# Side-chain edits in a nanobody against a DUF4440 domain protein

The surface covered by the starting nanobody joined loop and strand residues of the target, a DUF4440 domain-containing protein from *Deinococcus aquiradiocola*. All structures and effects on binding were computed, not measured.

Target sequence: MIPTNSAAEQDVRRTVTHLHQAMVDARTDVLEDLLDPGYTLTHLTGEVQPREAWFAAIRSRAFEYHHIREVATAVALEPDVAVVTGRGIVTATIHGMRHPWRLAFVMRFVRTGGRWVAMNAQYSTW

Starting nanobody: DVQLVESGGGLVQPGGSLRLSCAASESIRTVSLMAWYRQGPGEQRELVAVILRDDDTPYADSVKGRFTISRDNAKNMVYLLMSNLRPEDTAVYYCNRNWTGPWGQGTQVTVSS

A model of the two together, with the target as the first chain:
């Protein structure tokens, strides 16, 4: 069965929520399954962080995600590519500072083996 | 390379106030964030205040309500207004751009009775 655009969009939205929950739970094992080995995170400062460095920051508690509220999301779909553009309130401790960070994000996904895998995310403020 | 020069430190009694200044050699108008860090004796450098390009201003819990970060984009200046100072605020204070080095010399704040 081939999912409709609505079903594929819902799958991508569920993947984003799952990714956010794994961040809050500090589950780098779950994140490993959701993120491509070459995944990069571009911070609001422009710093590009490789996946393994980001996992190390989570494990060491240099990045602690306490709560993520997804305020708005939009999904641009193609058959095997999705771009999620969103805004969220990310309550996190970063560089020792706990704050409800107002972050806009762009996440790029590819469909691999029937599931969506994140290739990169870029963050800015909103 | 952007140069950041801190000033305004000094000796002050507990409960007193100081305003620190950070002069940037290039425009700060579009910089994603500017920050103040401090490093006390024998301690690691810690983040105390941030000002984001959209003027959101997060603070460390230890200084919240007592410190105010601000900027003047026309003058390429970042400020830290410190009030109700405590002995534990004693540190060298550093201005920073986008979480990265290089670090300047800093400015010493000493709170002593």
């Amino acid at each position: 069965m081939i999912p409709t655009n609505s079903a594929a969009e819902q799958d991508v939205r569920r993947t984003v929520t799952h990714l956010h929950q794994a961040m809050v739970d500090a589950r780098t094992d779950v994140l490993e399954d959701l993120l491509d080995p070459g995944y990069t995170l571009t911070h609001l400062t422009g710093e590009v962080q490789p996946r393994e460095a980001w996992f190390a920051a989570i494990r060491s508690r240099a990045f602690e995600y306490h709560h993520i509220r997804e305020v708005a999301t939009a999904v641009a779909l193609e058959p095997d590519v999705a771009v999620v553009t969103g805004r969220g309130i990310v309550t996190a401790t970063i560089h020792g500072m706990r704050h409800p960070w107002r972050l806009a994000f762009v996440m790029r996904f590819v469909r691999t083996g029937g599931r969506w895998v994140a290739m990169n995310a870029q963050y800015s403020t909103w | 390379d952007v140069q950041l020069v801190e000033s305004g430190g000094g000796l002050v009694q507990p409960g007193g106030s100081l305003r620190l200044s950070c002069a940037a050699s290039e425009s700060i108008r579009t910089v994603s964030l500017m920050a103040w860090y401090r490093q006390g004796p024998g301690e690691q450098r810690e983040l105390v205040a941030v000002i984001l390009r959209d003027d959101d201003t997060p603070y460390a819990d230890s200084v919240k309500g007592r410190f105010t970060i601000s900027r003047d984009n026309a003058k390429n200046m970042v400020y830290l207004l410190m009030s109700n100072l405590r002995p534990e605020d004693t540190a060298v204070y550093y201005c920073n751009r986008n979480w990265t080095g290089p670090w300047g010399q800093g400015t010493q704040v000493t709170v002593s009775s």

The binder's CDR1 and CDR3 met target loop residues L44, T45 and H95, while its CDR2 and framework lay over target strand residues M97, H99 and W101. Each candidate carried one binder edit and was compared with the parent sequence, the best design up to that point. Numbering is sequential along each chain and follows no antibody scheme.

## 1. D56Q

With D56Q in CDR2, the complex was predicted to be about as stable as before. The aspartate had hydrogen-bonded to target H99. The longer glutamine instead lay against target R102 and bonded to its backbone, while binder D54 gained a hydrogen bond to target T125. These exchanges may have balanced out, and the edit was not kept.

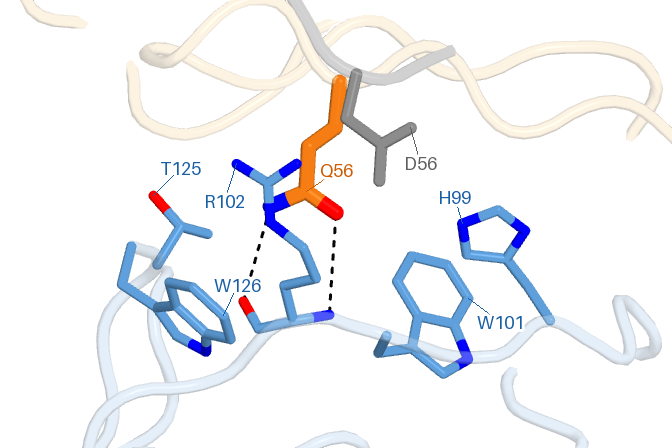
D56Q near target H99, W101, R102, T125 and W126, with the old side chain gray, the new one orange and target residues blue. Only one of the repeated predictions is pictured each time, with dashes for its possible hydrogen bonds; the text follows the consensus of the predictions, so the two can differ.

## 2. S32A

Introducing S32A into CDR1 raised the predicted affinity. Serine had rested against target L44 and hydrogen-bonded to its backbone. Alanine gave up that bond but contacted both L44 and T45, suggesting that a small nonpolar group suited this loop better than a hydroxyl, which is costly to strip of water. This candidate became the parent sequence.

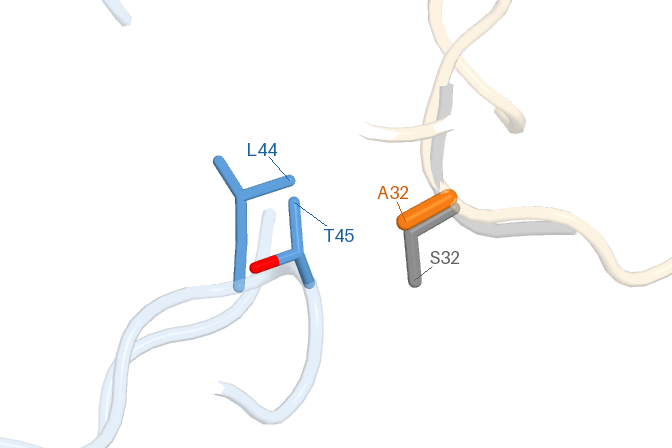
S32A beside target L44 and T45.

## 3. Y59W

The Y59W variant, altered in CDR2, was predicted to bind far worse. Tyrosine had only grazed target M97, and tryptophan did no more than graze M97 and R98. Binder W99 even gained contact with target I94, so the contacts did not explain the loss. The edit was discarded.

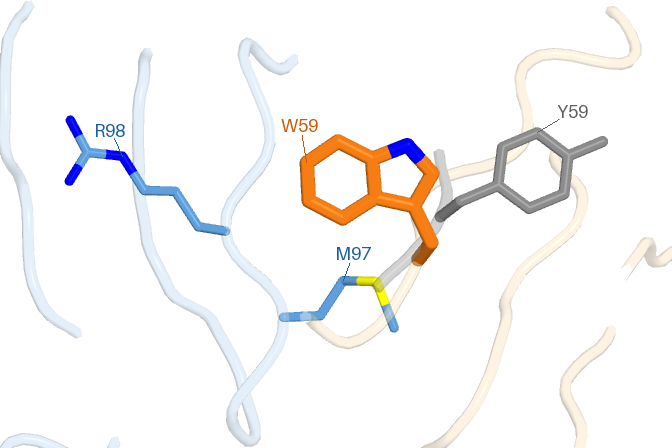
Y59W near target M97 and R98.

## 4. D54S

Once D54S was made in CDR2, the modelled interaction remained much as in the parent sequence. Both aspartate and serine barely reached target T125 and W126, so the negative charge probably contributed little at this edge of the interface. D54 was retained.

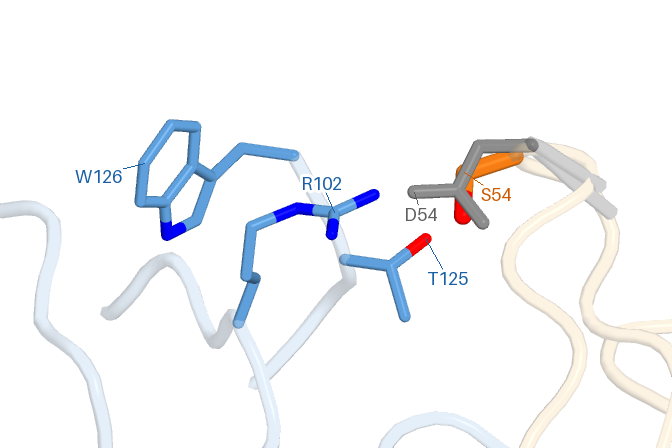
D54S near target R102, T125 and W126.

## 5. P58T

With P58T in CDR2, the complex was expected to be far less stable. Proline had sat against target M97, H99 and W101, whereas the threonine variant could not be placed reliably on the target. Losing a rigid, nonpolar ring may have mattered in this parent sequence, but no dependable contacts were available to confirm it. The edit was dropped.

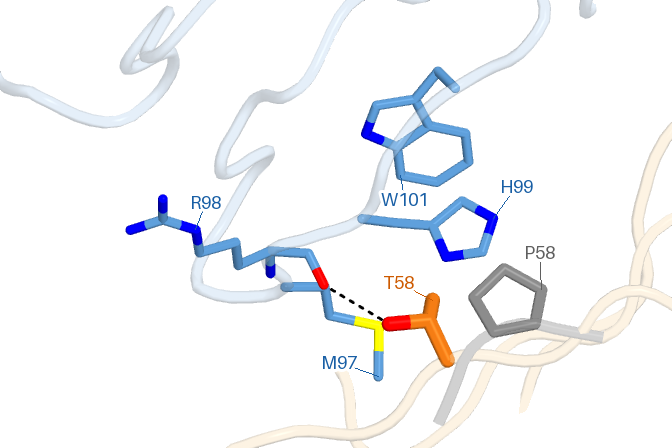
P58T with target M97, R98, H99 and W101.

## 6. L33R

Introducing L33R into CDR1 lowered the predicted affinity. Leucine had contacted target T45, and arginine reached L44 as well. Binder W99 gained target H43 and L44, and binder L47 formed a backbone hydrogen bond with target H95. However, binder L52, D56 and P58 lost their respective contacts with target W101, H99 and M97. A long, charged side chain may have been a poor match for the largely nonpolar loop surface, and leucine stayed.

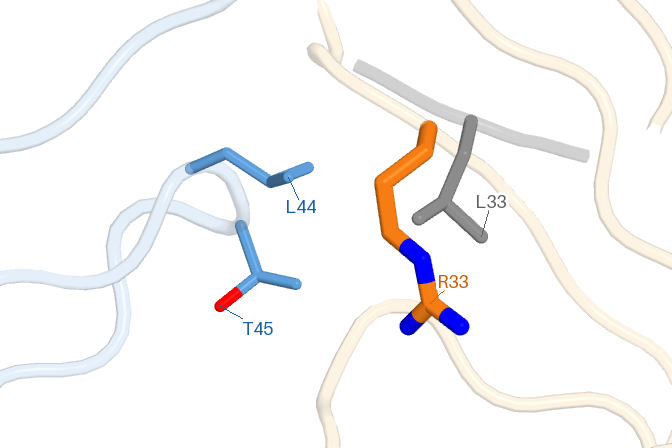
L33R beside target L44 and T45.

## 7. D56N

For the D56N variant, the interface was predicted to bind worse. The CDR2 hydrogen bond to target H99 disappeared, leaving asparagine only loosely near H99 and R102, and binder L52 lost contact with target W101. Unlike glutamine, the shorter amide found no replacement bond, which may explain the difference between them. The edit was not adopted.

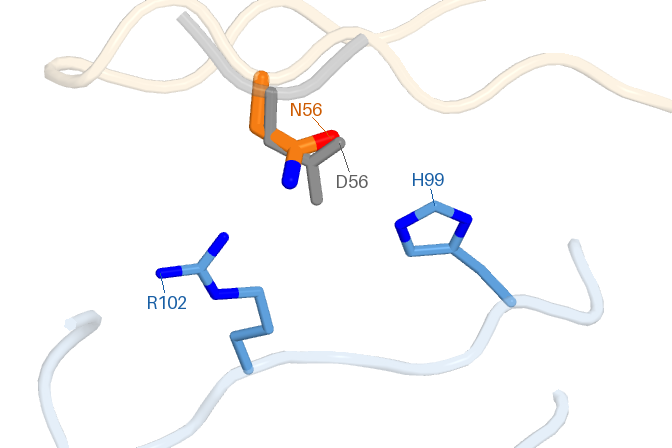
D56N near target H99 and R102.

## 8. V31L

Once V31L was made in CDR1, the modelled interaction was strengthened. Neither valine nor leucine touched the target consistently, so the effect appeared indirect. Binder L33 gained target L44, and framework residues Y37 and L47 gained target H95 and I94, respectively. Meanwhile, binder L52, D56 and P58 lost their respective contacts with target W101, H99 and M97.

The larger side chain may have reshaped CDR1 and settled the binder toward the target loops. This candidate, carrying S32A/V31L, became the parent sequence.

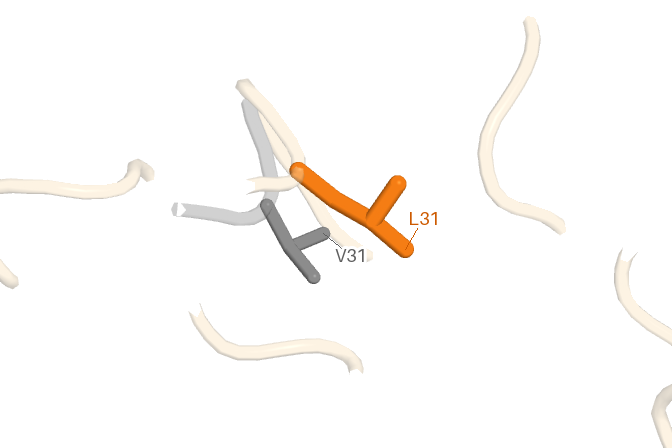
V31L, with no target residue close enough to be drawn.

## 9. T57R

With T57R in CDR2, the predicted stability of the complex was essentially unchanged. Neither threonine nor arginine made a lasting contact with the target, so the added length and charge apparently found no partner. The parent sequence was retained.

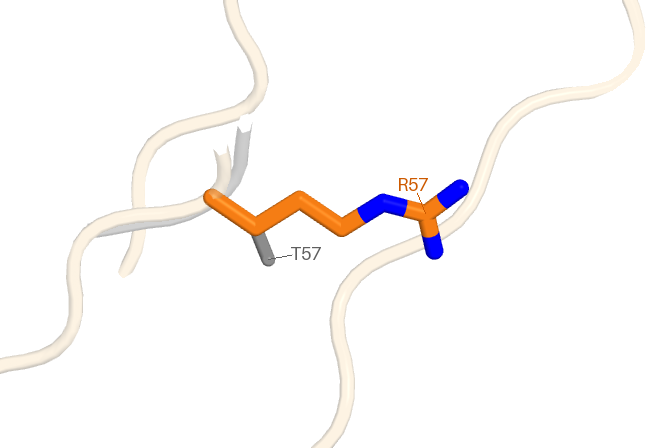
T57R, with no target residue near enough to be shown.

## 10. P58D

Introducing P58D into CDR2 left the predicted affinity about the same. Proline had lain against target H99 and W101. Aspartate lost W101 but stayed against H99 and hydrogen-bonded to it, plausibly offsetting the loss. Proline was thus replaceable in this parent sequence, although the edit was not kept.

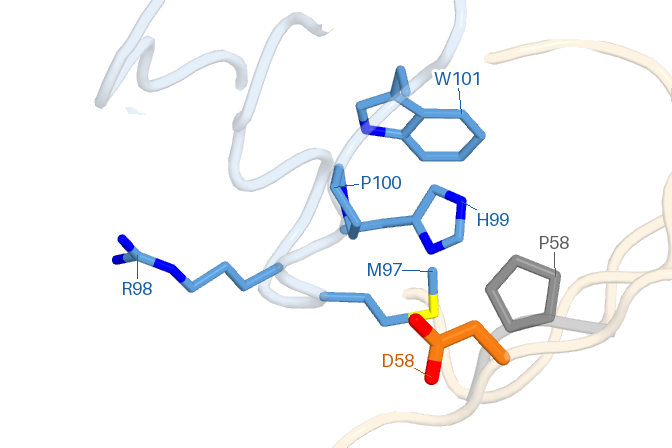
P58D near target M97, R98, H99, P100 and W101.

## 11. W99L

The W99L variant, altered in CDR3, was predicted to bind much like the parent sequence. Tryptophan had nestled among target H43, L44, T45, F63, I94 and W101, with its backbone hydrogen-bonded to target E47 and H95. Leucine kept only H43 and those backbone bonds, and binder L47 lost target I94. The tolerance of so much lost packing suggested that the backbone bonds mattered more than the large ring. Tryptophan was retained.

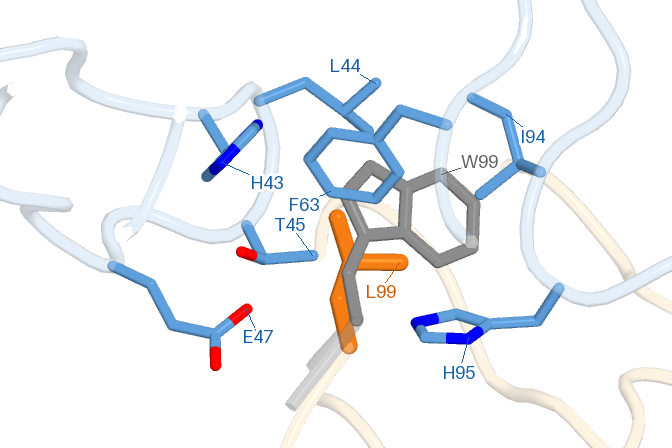
W99L among target H43, L44, T45, E47, F63, I94 and H95.

## 12. L33V

Once L33V was made in CDR1, the modelled interaction was preserved. Valine contacted target L44 and T45 just as leucine had, so a shorter branched, nonpolar side chain seemed sufficient to cover the loop. The edit was not carried forward.

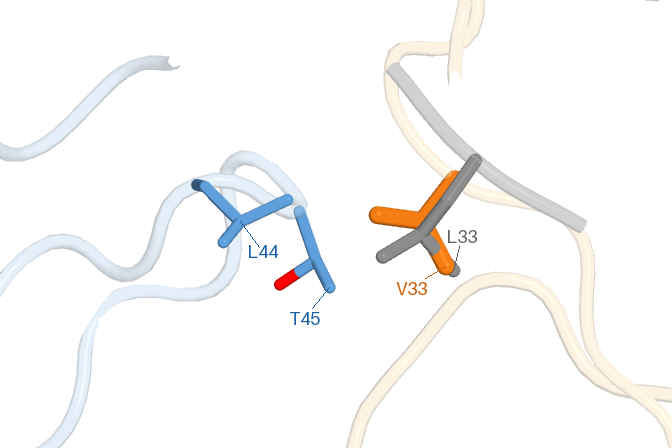
L33V beside target L44 and T45.

## 13. W99F

With W99F in CDR3, the complex was predicted to be far less stable. Phenylalanine merely brushed target T45, losing tryptophan's extensive packing and the backbone bonds to target E47 and H95. Binder Y37 lost target H95, and binder L47 lost both target I94 and its backbone bond with H95. Contacts seen in the starting design returned: binder D56, P58 and N98 met target H99, M97 and T45, respectively.

Because leucine had kept the backbone bonds and was tolerated, the penalty probably reflected a displaced CDR3 rather than smaller size alone. The edit was rejected.

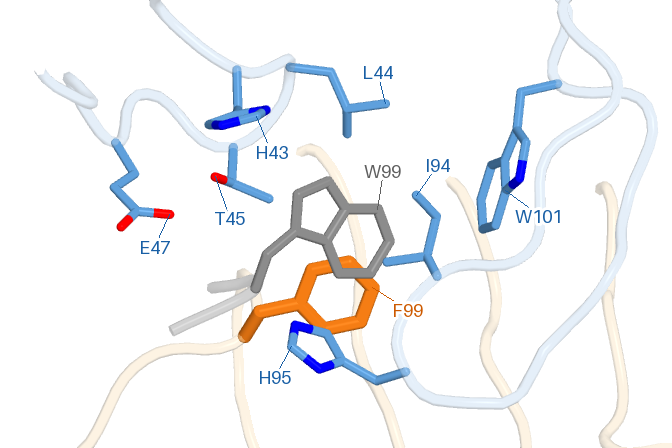
W99F with target H43, L44, T45, E47, I94, H95 and W101.

## 14. Y59F

Introducing Y59F into CDR2 kept the predicted affinity about level. Phenylalanine, like tyrosine, only skimmed target M97, suggesting that the hydroxyl added little to binding. The parent sequence was unchanged.

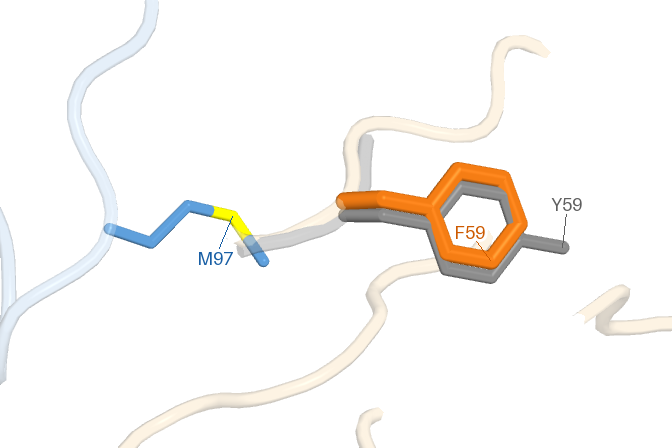
Y59F near target M97.

## 15. Y59W

The Y59W variant, now built on S32A/V31L, was predicted to bind worse. Both the old and new rings made only marginal contact with target M97, so the contacts again offered no explanation. Since phenylalanine was tolerated, the bulkier indole may have fitted poorly within the binder itself. Tyrosine stayed.

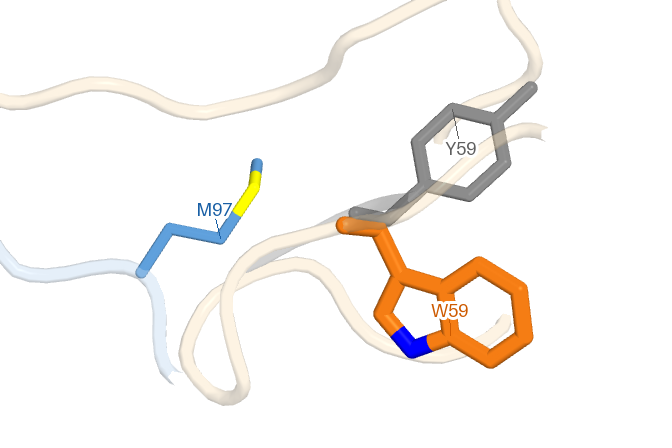
Y59W near target M97.

## 16. G101T

Once G101T was made in CDR3, the modelled interaction was undermined. Glycine and threonine both scarcely reached target E47, and no contact change accounted for the result. Glycine permits backbone angles that a β-branched residue resists, so threonine may have strained the loop. The edit was discarded.

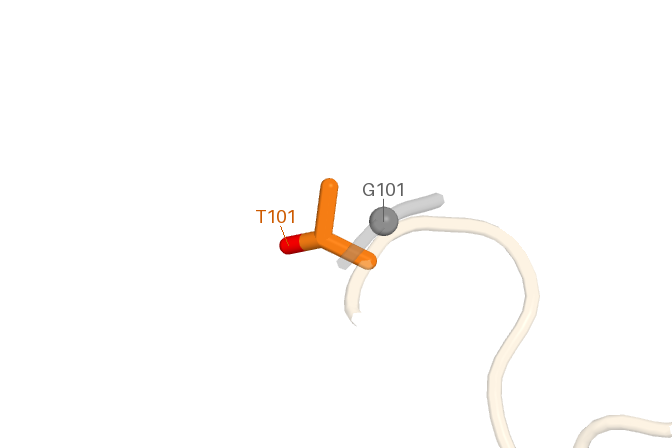
G101T, with no target residue close enough to be drawn.

## 17. L33G

With L33G in CDR1, the complex was expected to be less stable. Leucine's packing against target L44 and T45 dwindled to a faint touch, and neighboring binder A32 also lost L44. Together with the valine and arginine results, this suggested a preference for moderate nonpolar bulk. Leucine was retained.

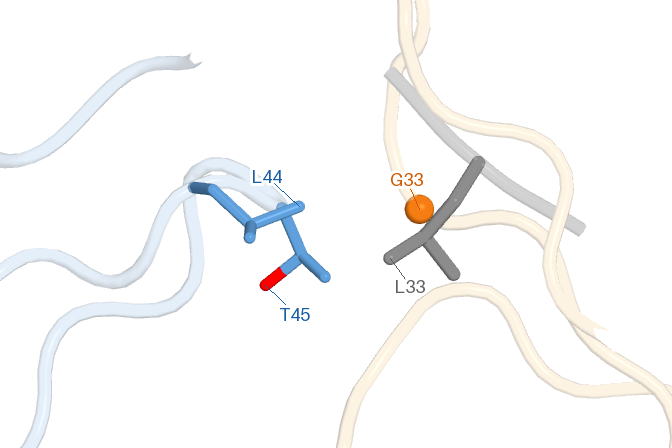
L33G beside target L44 and T45.

## 18. T100A

Introducing T100A into CDR3 had little effect on predicted affinity. Threonine had rested against target E47 and hydrogen-bonded to it through both side chain and backbone. Alanine kept only the backbone bond, which apparently sufficed. The edit was not adopted.

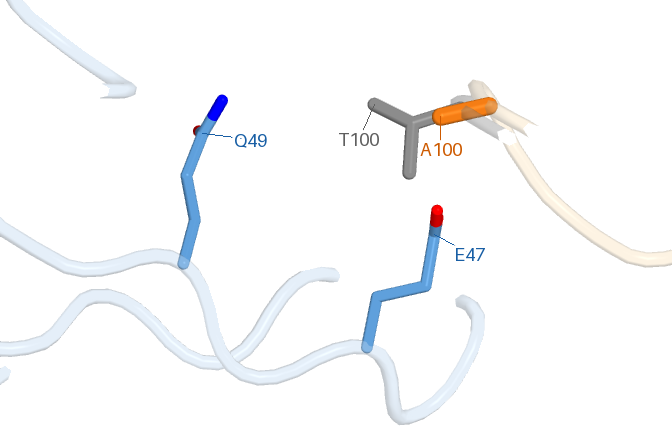
T100A near target E47 and Q49.

## 19. P58V

For the P58V variant in CDR2, the interface was predicted to bind about as well as before. Proline had contacted target H99 and W101, whereas valine contacted M97 and H99, exchanging one hydrophobic neighbor for another. Valine resembles threonine in shape, so the earlier P58T penalty may have depended on the hydroxyl or on the different parent sequence. Proline was kept.

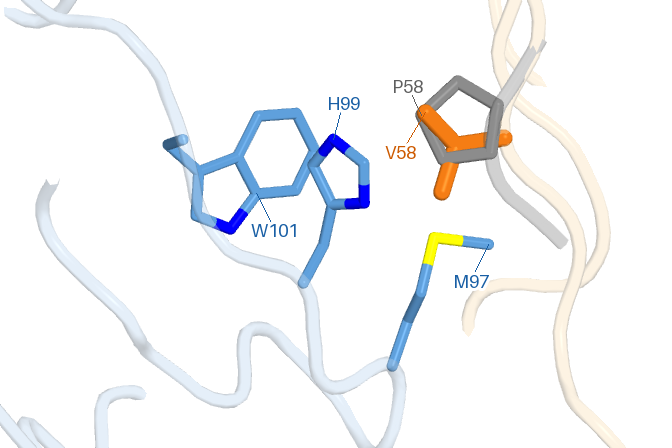
P58V near target M97, H99 and W101.

## The resulting design

The best design carried S32A/V31L. It was predicted to bind far better than the starting nanobody, and its interface was modelled with confidence.

Final nanobody: DVQLVESGGGLVQPGGSLRLSCAASESIRTLALMAWYRQGPGEQRELVAVILRDDDTPYADSVKGRFTISRDNAKNMVYLLMSNLRPEDTAVYYCNRNWTGPWGQGTQVTVSS

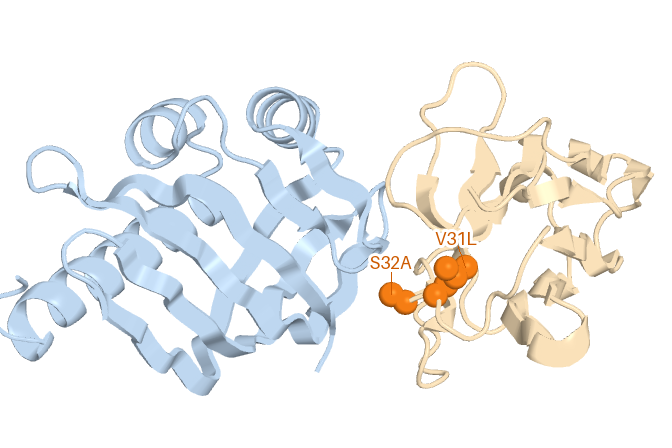
The whole final complex, with the target pale blue, the binder pale orange and side chains that differ from the start as orange spheres.

## What the predictions favor

At target L44 and T45, the predictions favored nonpolar cover from CDR1: alanine at binder position 32 and leucine or valine at 33. Leucine was preferred to valine at binder position 31, despite making no steady target contact.

CDR3 appeared to anchor the interface through backbone hydrogen bonds from binder positions 99 and 100 to target E47, and from 99 to target H95. Tryptophan or leucine at 99, and threonine or alanine at 100, preserved them. Binder R97 also bonded to the backbone of target T45, while binder Y37, L47 and V50 together covered target I94, H95 and M97. These binder residues were never varied, so their preferences remain unknown.

CDR2 was more permissive. Binder position 58 accepted proline, valine or aspartate against target H99 in the final background, position 59 accepted tyrosine or phenylalanine, and the edits at 54 and 57 changed little.

The predictions argued most strongly against phenylalanine at binder position 99, tryptophan at 59 and, in the earlier background, threonine at 58. They also disfavored arginine or glycine at 33, asparagine at 56 and threonine in place of glycine at 101.